Biochemist: Which surface of the target does the binder cover?

Structural biologist: A largely hydrophobic face of helices and strands on the saccharopine dehydrogenase NADP binding domain-containing protein from a Gammaproteobacteria bacterium. All structures and binding changes here are computed, and none is confirmed by measurement.

Biochemist: The target sequence is: MQKKYEIVLYGATGFTGQLCAKYFMNNYPDLNWAIAGRDKEKLELLKSDINFSGDILIADGQDLEALNALAEQTKVVLSTAGPFARYGSLLVQACVEQGAHYTDITGENHWVET

The 63-residue starting minibinder is: SRRAAVVNARDFDRYLREFLESDDEEAREEGRRKPERYLDGIIRLARTGDAEEFERIVREIAS

Computed backbone of the complex, before any changes:
Amino acid sequence: MQKKYEIVLYGATGFTGQLCAKYFMNNYPDLNWAIAGRDKEKLELLKSDINFSGDILIADGQDLEALNALAEQTKVVLSTAGPFARYGSLLVQACVEQGAHYTDITGENHWVET
Amino acid sequence: SRRAAVVNARDFDRYLREFLESDDEEAREEGRRKPERYLDGIIRLARTGDAEEFERIVREIAS
């Protein structure tokens, strides 16, 4: 099954997320990626601020249905927002269920296989 | 099989902040190197699907 995105950047509007977004913009202009999070208005402002032309995906960290829909569409999720994997993250669960790799910035190694 | 990997990047924010806060070009370059290698590795993971390679990259960055 073809995934729509290579990367979904979850938590893009936070400090670390914006730095990651700028790096992708500057160094990977052909990357097929989306920015994501719970706050549509902040994501729209970020998109305008950095001239991002890609998609915005809205998913609250407590909305498993939305997180599953997000994870289904991408090969990899990079999360720069909490909660991270160690608190029973629904985003991690969604990645496992939908066959996306989950990455974040917590520094804890954690493997879940389907 | 597919794996959801949670990868060690515990100094990621510190390295990025060193980049933003330093007046020293060598310090800025060093502060960017590990986060940039990690992000490059994530792109490569998306394109190859090779989780074992990604794990090796992250371990090398952390060492």
């Amino acid at each position: 099954m073809q995934k729509k995105y290579e990367i979904v950047l979850y938590g893009a509007t936070g400090f670390t997320g914006q730095l990651c977004a700028k790096y992708f913009m500057n160094n990977y202009p052909d990357l097929n990626w989306a920015i994501a999070g719970r706050d549509k208005e902040k994501l729209e402002l970020l998109k305008s601020d950095i001239n991002f032309s890609g998609d915005i995906l809205i998913a609250d960290g407590q909305d498993l249905e939305a997180l599953n829909a997000l994870a289904e569409q991408t090969k990899v999720v990079l999360s720069t927002a909490g909660p991270f994997a160690r608190y029973g993250s629904l985003l991690v669960q969604a990645c496992v269920e939908q066959g996306a790799h989950y990455t974040d910035i917590t520094g804890e190694n954690h493997w879940v296989e389907t | 099989s597919r794996r959801a990997a949670v990868v060690n990047a515990r100094d990621f924010d510190r390295y990025l902040r060193e980049f933003l806060e330093s007046d020293d070009e060598e310090a800025r370059e060093e502060g960017r190197r590990k986060p940039e290698r990690y992000l490059d590795g994530i792109i490569r993971l998306a394109r190859t699907g090779d989780a074992e390679e990604f794990e090796r990259i992250v371990r090398e960055i952390a060492s």

What comes of swapping the binder's N to H at position 8 and A to F at position 9?

Structural biologist: N8, in the binder's strand, touches target G107 and hydrogen-bonds to N109; neighbouring A9 grazes D104, I105 and G107. The predicted effect is positive, and both swaps are kept. H8 hydrogen-bonds to target D104, while F9 pairs its backbone with D104 and T106. Closer pairing may help, though neither swap can be credited alone.

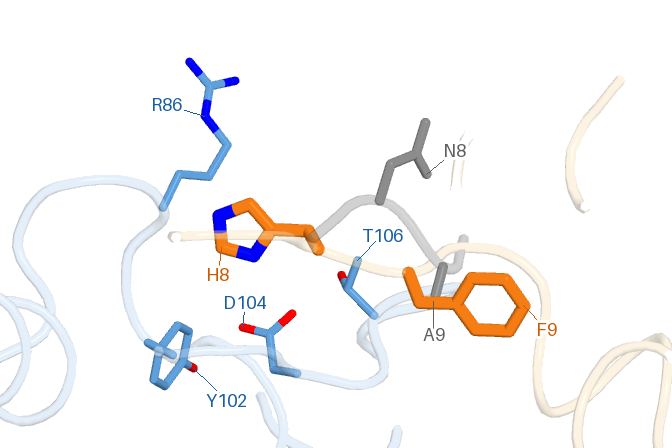
N to H at position 8 and A to F at position 9 near target D104 and T106, with old side chains gray, new ones orange and target residues blue. In every panel, a dashed line is a polar contact in that particular model; the text counts only contacts that most of the models share.

Biochemist: From that design, what about V to D at position 6 and H to M at position 8?

Structural biologist: V6 rests on target V92, and H8 bonds to D104. This is a poorer predicted binder. The pose shifts, D6 only brushes target T106, and M8 finds no lasting partner. Putting charge beside a hydrophobic patch or losing the histidine's bond could be responsible.

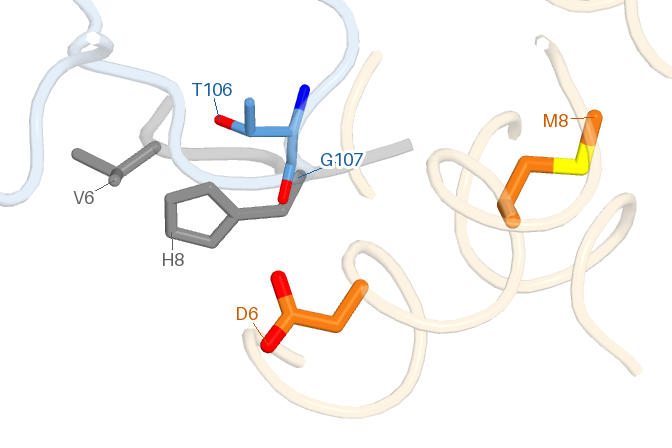
V to D at position 6 and H to M at position 8, with target T106 and G107.

Biochemist: And A to L at position 4 with P to V at position 35?

Structural biologist: Loop residue A4 skims target G99, A100 and H101; P35, in the second helix, has no stable contact. The predicted effect is positive, making this the best design so far. L4 lies against those target residues and V96, while V35 grazes L19. Leucine's reach is a plausible cause, but the swaps are not separated.

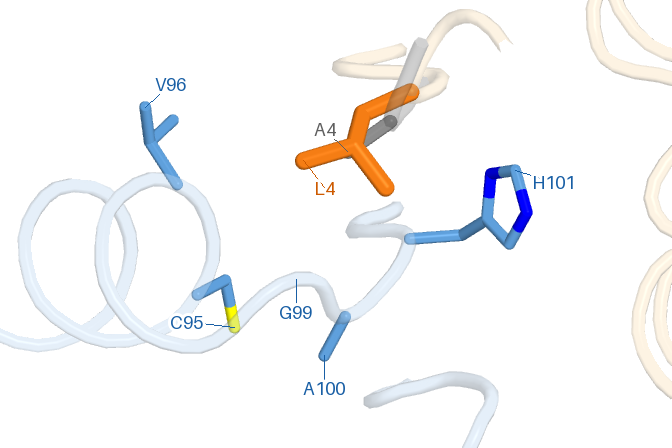
A to L at position 4, with target V96, G99, A100 and H101.

Biochemist: How about G to V at position 49 and A to M at position 51?

Structural biologist: Both old residues, around the start of the third helix, lightly touch target H101. The predicted effect is strongly negative. Neither replacement holds a contact, and binder V7 and Y38 lose hydrogen bonds to target T103. The loop may need glycine's flexibility.

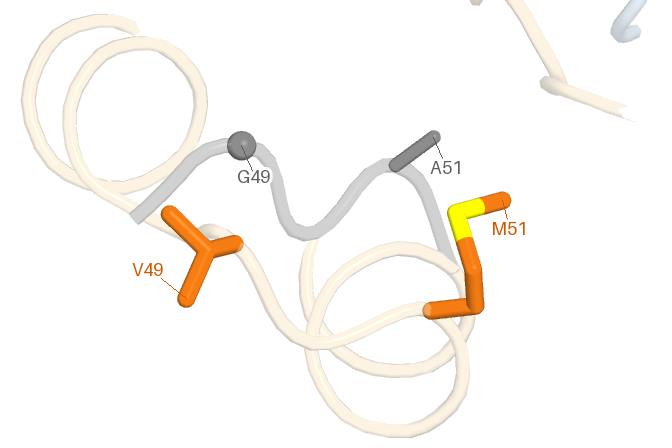
G to V at position 49 and A to M at position 51, with no target residue close enough to draw.

Biochemist: What about A to H at position 5 and R to Y at position 47?

Structural biologist: Loop residue A5 hydrogen-bonds through its backbone to target H101 and Y102; R47 forms a salt bridge with E6. The design is a poorer predicted binder. H5 trades target H101 for W111, and Y47 touches E6 and L31 but cannot pair charges. Either loss might matter.

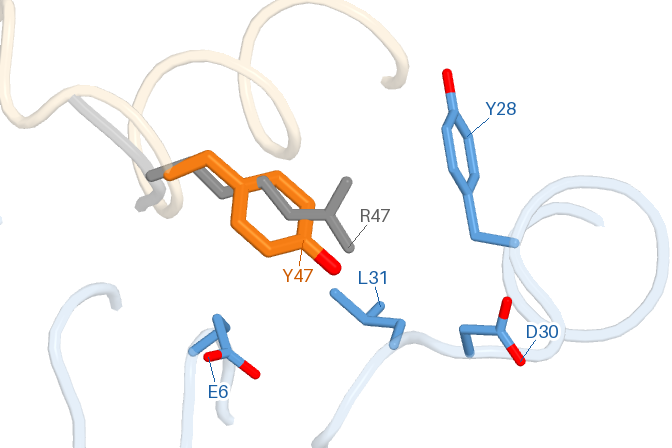
R to Y at position 47, with target E6, D30 and L31.

Biochemist: Take E to P at position 25 with I to V at position 43.

Structural biologist: Both are in the second helix, where E25 has no regular partner and I43 nestles among target I7, F24, Y28 and L31. Predicted binding is about unchanged, so neither is kept. P25 stays clear of the target, and V43 loses only I7, apparently retaining enough hydrophobic contact.

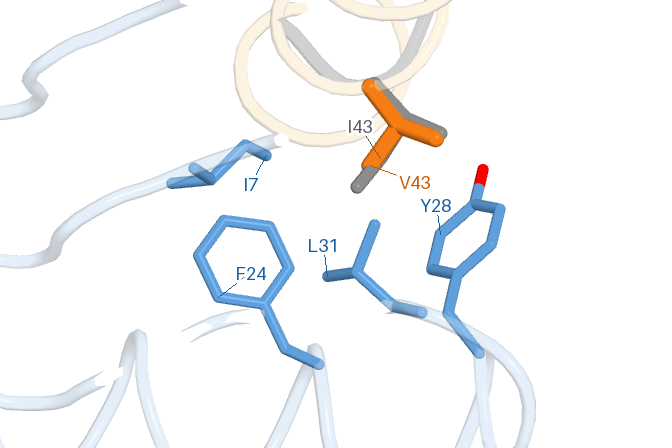
I to V at position 43, with target I7, F24, Y28 and L31.

Biochemist: And D to G at position 13, again with I to V at position 43?

Structural biologist: D13, in the first helix, grazes target I105, and I43 fills the same pocket. The predicted effect is neutral. G13 brushes target W111 and V43 again lets go of I7, suggesting that the aspartate contributes little.

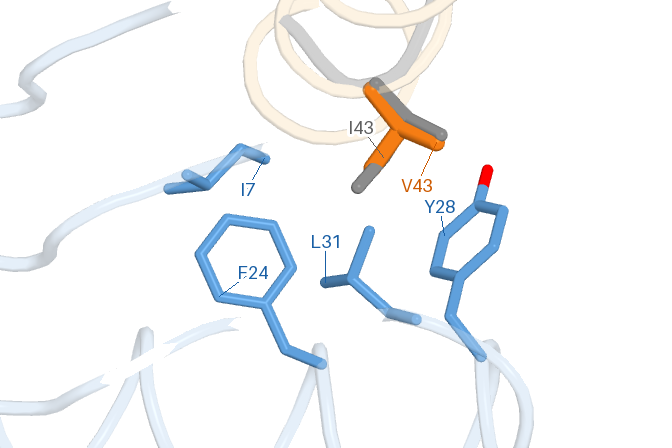
I to V at position 43, among target I7, F24, Y28 and L31.

Biochemist: What does I to V at position 42 do alone?

Structural biologist: I42, in the second helix, meets target I7, L78 and T103. Predicted binding stays about level. V42 loses target L78 but keeps the others, so a slightly smaller branched side chain seems sufficient.

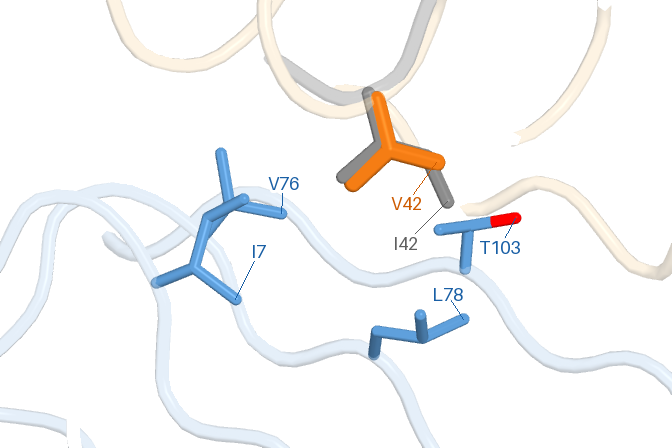
I to V at position 42, with target I7, L78 and T103.

Biochemist: How do A to R at position 5 and L to M at position 16 fare?

Structural biologist: A5 lies along target H101 and Y102, and the first helix's L16 leans on target L19. They give a poorer predicted binder. M16 preserves its contact, whereas R5 leaves target H101 for W111, as histidine does. That points tentatively to position 5.

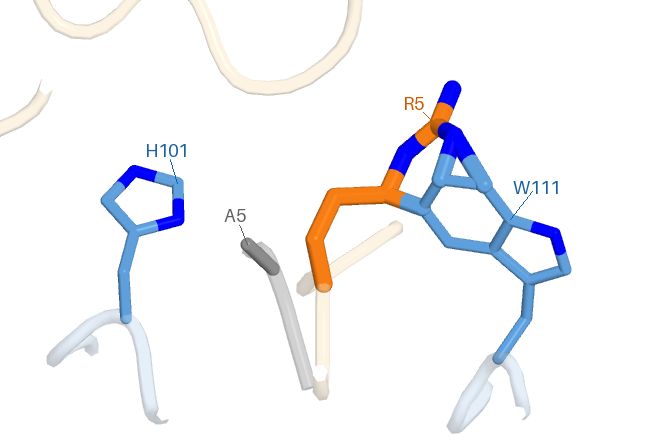
A to R at position 5, with target H101 and W111.

Biochemist: What about L to M at position 4 and A to L at position 5?

Structural biologist: L4 covers target V96 and G99 through H101, beside A5's backbone bonds. The predicted effect is negative. M4 gives up target V96 and bonds to V112's backbone; L5 touches W111 and loses its bonds to H101 and Y102. Larger residues at position 5 seem to displace this loop, although each comes with another swap.

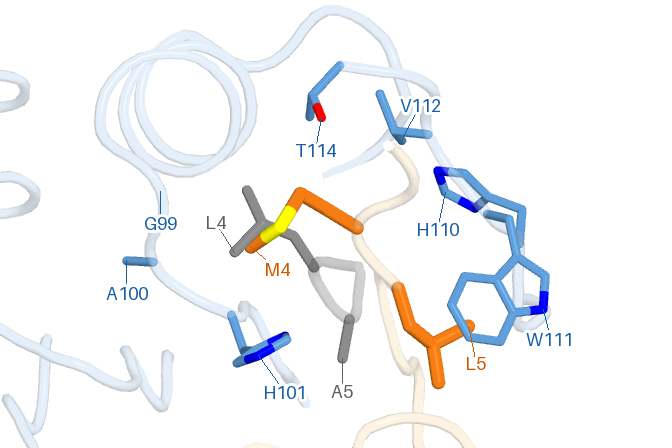
L to M at position 4 and A to L at position 5, with target H101, W111 and V112.

Biochemist: And V to I at position 6?

Structural biologist: In the best design so far, this strand residue only skims target V92, V96 and Y102. The predicted effect is negligible. I6 settles against target Y102, evidently too modest a gain to matter.

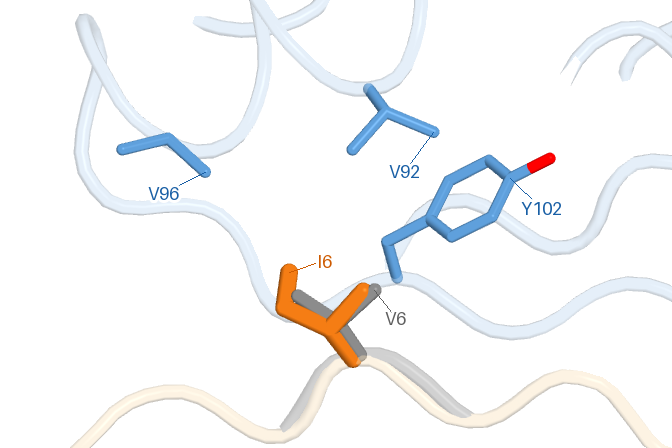
V to I at position 6, with target V92, V96 and Y102.

Biochemist: What happens with D to L at position 13?

Structural biologist: D13 makes only glancing contact with target I105. The result is a better predicted binder and becomes the best design so far. L13 sits against target I105, and binder R10 reaches G107. Since glycine brings no gain here, added hydrophobic contact probably matters more than removing the charge.

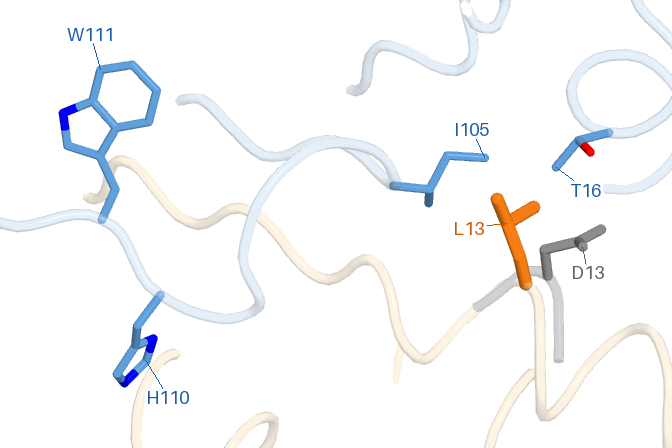
D to L at position 13, with target T16, I105 and W111.

Biochemist: How about Y to M at position 38 and A to G at position 51?

Structural biologist: Y38, in the second helix, lies against target L78 and I105 and hydrogen-bonds to T103 and D104's backbone; A51 brushes H101. This is a much poorer predicted binder. M38 merely grazes target T103, while G51 still brushes H101. Losing tyrosine's ring and hydroxyl is the likelier cause, though glycine may also loosen the helix.

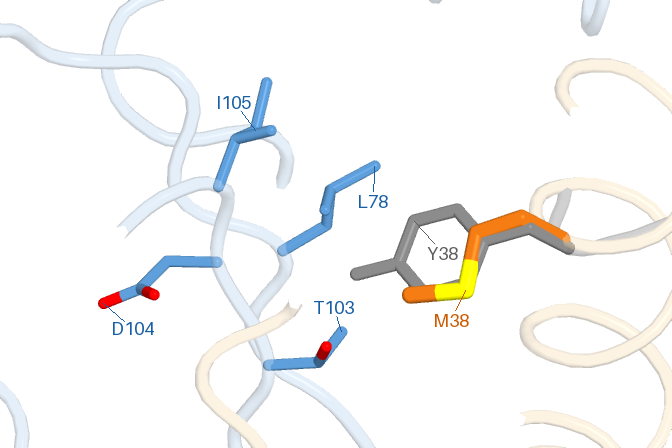
Y to M at position 38, with target L78, T103, D104 and I105.

Biochemist: And F to W at position 12?

Structural biologist: F12, in the first helix, contacts target T16 and I105. The predicted effect is negative. W12 adds target C20, but binder L13 loses I105 and binder L20 loses F15. The larger ring may push its own helix out of place.

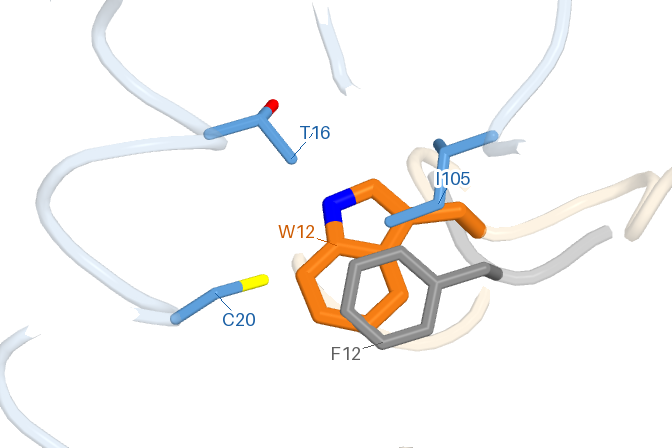
F to W at position 12, with target T16, C20 and I105.

Biochemist: What of F to W at position 9 with F to Y at position 54?

Structural biologist: F9 pairs its backbone with target D104, and the third helix's F54 rests on T103. Together the swaps give a far poorer predicted binder. W9 adds a backbone bond to target T106, and Y54 hydrogen-bonds to T103, but binder V7 loses its bond there and Y38 loses target L78. The new groups may disturb existing contacts; neither is tested alone.

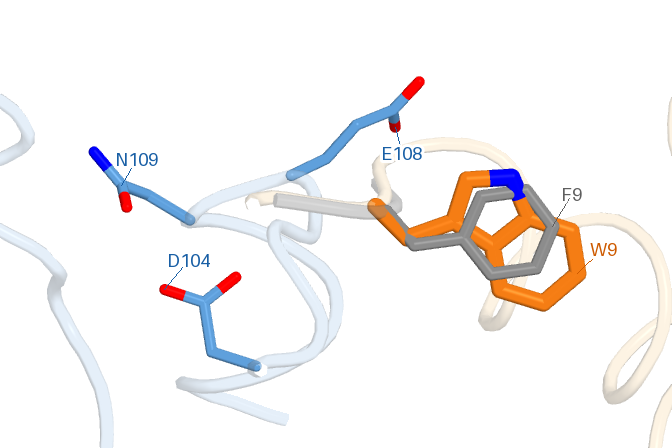
F to W at position 9, with target D104, E108 and N109.

Biochemist: Consider H to R at position 8 and L to F at position 39.

Structural biologist: H8 bonds to target D104, and the second helix's L39 sits among C20, Y23 and F24. The predicted effect is sharply negative, even though R8 forms a salt bridge with D104 and F39 keeps leucine's partners. Binder R10, L13 and L20 all lose contacts, so extra bulk at either site may dislodge the first helix.

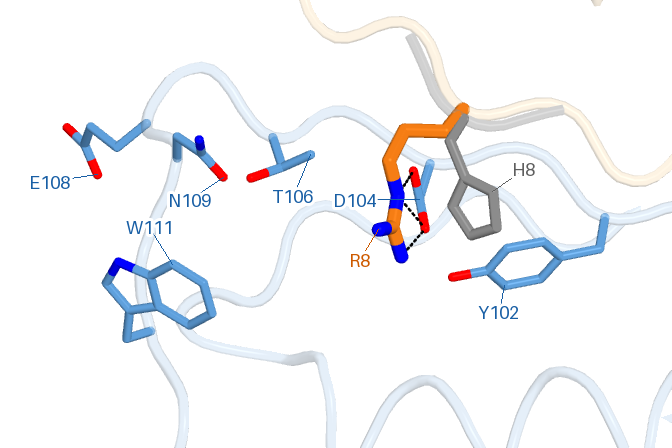
H to R at position 8, with target D104, T106 and E108.

Biochemist: What does Y to N at position 38 do?

Structural biologist: Y38 spans target L78, T103, D104 and I105. The design is a much poorer predicted binder, and N38 holds none of them. Asparagine is polar but short, while methionine lacks a hydroxyl, so this site appears to need both reach and hydrogen bonding.

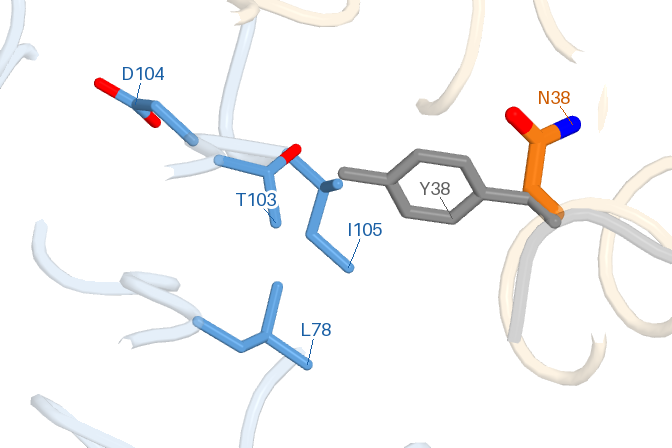
Y to N at position 38, with target L78, T103, D104 and I105.

Biochemist: And D to Q at position 11 with A to L at position 51?

Structural biologist: D11, in the first helix, has no persistent contact, and A51 skims target H101. The predicted effect is negative. The replacements contact the target much as before, yet binder V7 and Y38 lose their bonds to target T103. The swapped residues' own contacts don't explain this.

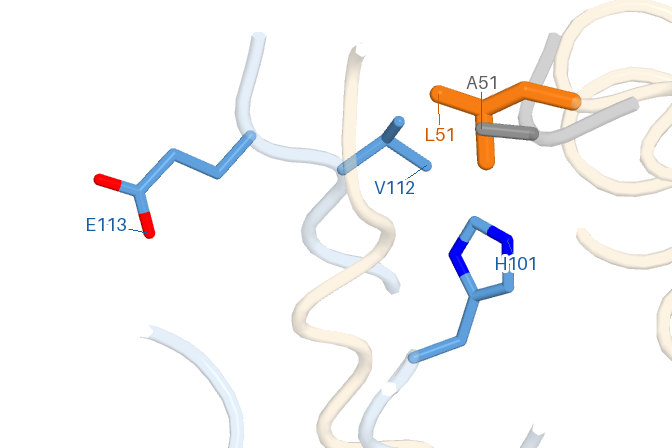
A to L at position 51, with target H101, V112 and E113.

Biochemist: What about I to W at position 42?

Structural biologist: I42 fits against target I7, L78 and T103. Here the predicted effect is strongly negative. W42 loses target I7 and hydrogen-bonds to T103, while binder Y38 loses both T103's bond and L78. A site that accepts valine probably cannot take tryptophan without crowding the tyrosine.

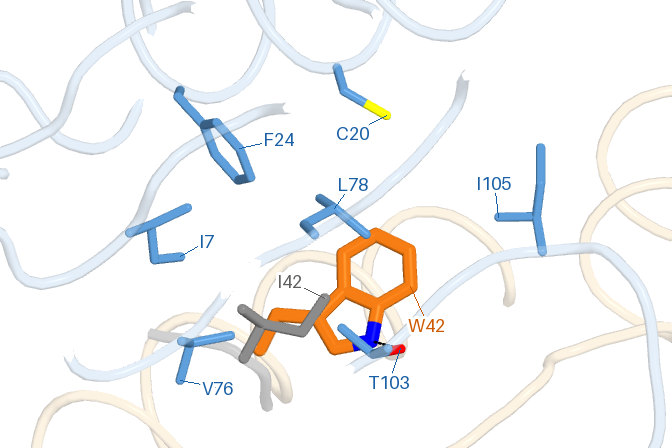
I to W at position 42, with target I7, L78 and T103.

Biochemist: Which design is best overall?

Structural biologist: The one carrying A to L at position 4, N to H at position 8, A to F at position 9, D to L at position 13 and P to V at position 35. It is a far better predicted binder than the start, with a confidently modelled interface.

Its sequence is: SRRLAVVHFRDFLRYLREFLESDDEEAREEGRRKVERYLDGIIRLARTGDAEEFERIVREIAS

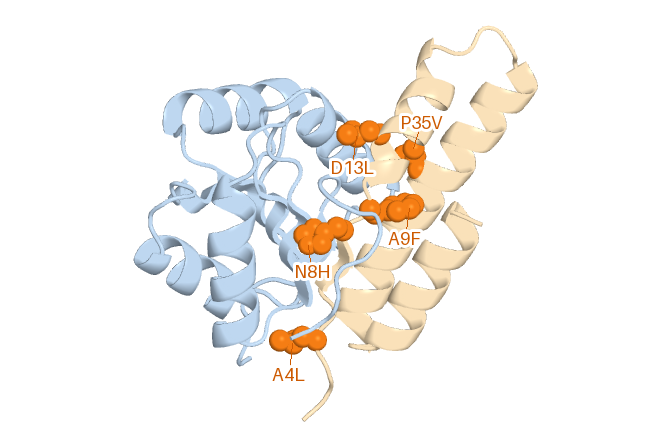
The final complex, with the target pale blue, the binder pale orange and side chains that differ from the start as orange spheres.

Biochemist: So what does this target want from a binder?

Structural biologist: The predictions favor backbone pairing from binder positions 5, 7 and 9 along target H101 to D104, with leucine at 4, alanine at 5 and histidine at 8. They favor phenylalanine at 12 and leucine at 13 against target I105.

In the binder's second helix, they favor tyrosine at 38 for both packing and hydrogen bonds, and aliphatic residues at 39, 42 and 43, with valine tolerated at the latter two. Binder D40 and R47 supply polar contacts to target Y23, Y28 and E6.

They argue against replacing binder Y38 or putting tryptophan at 12 or 42 and, less certainly because the swaps are paired, against enlarging position 5 or altering 49 and 51. Above all, they favor added contact that leaves the bonds around target T103 and D104 intact.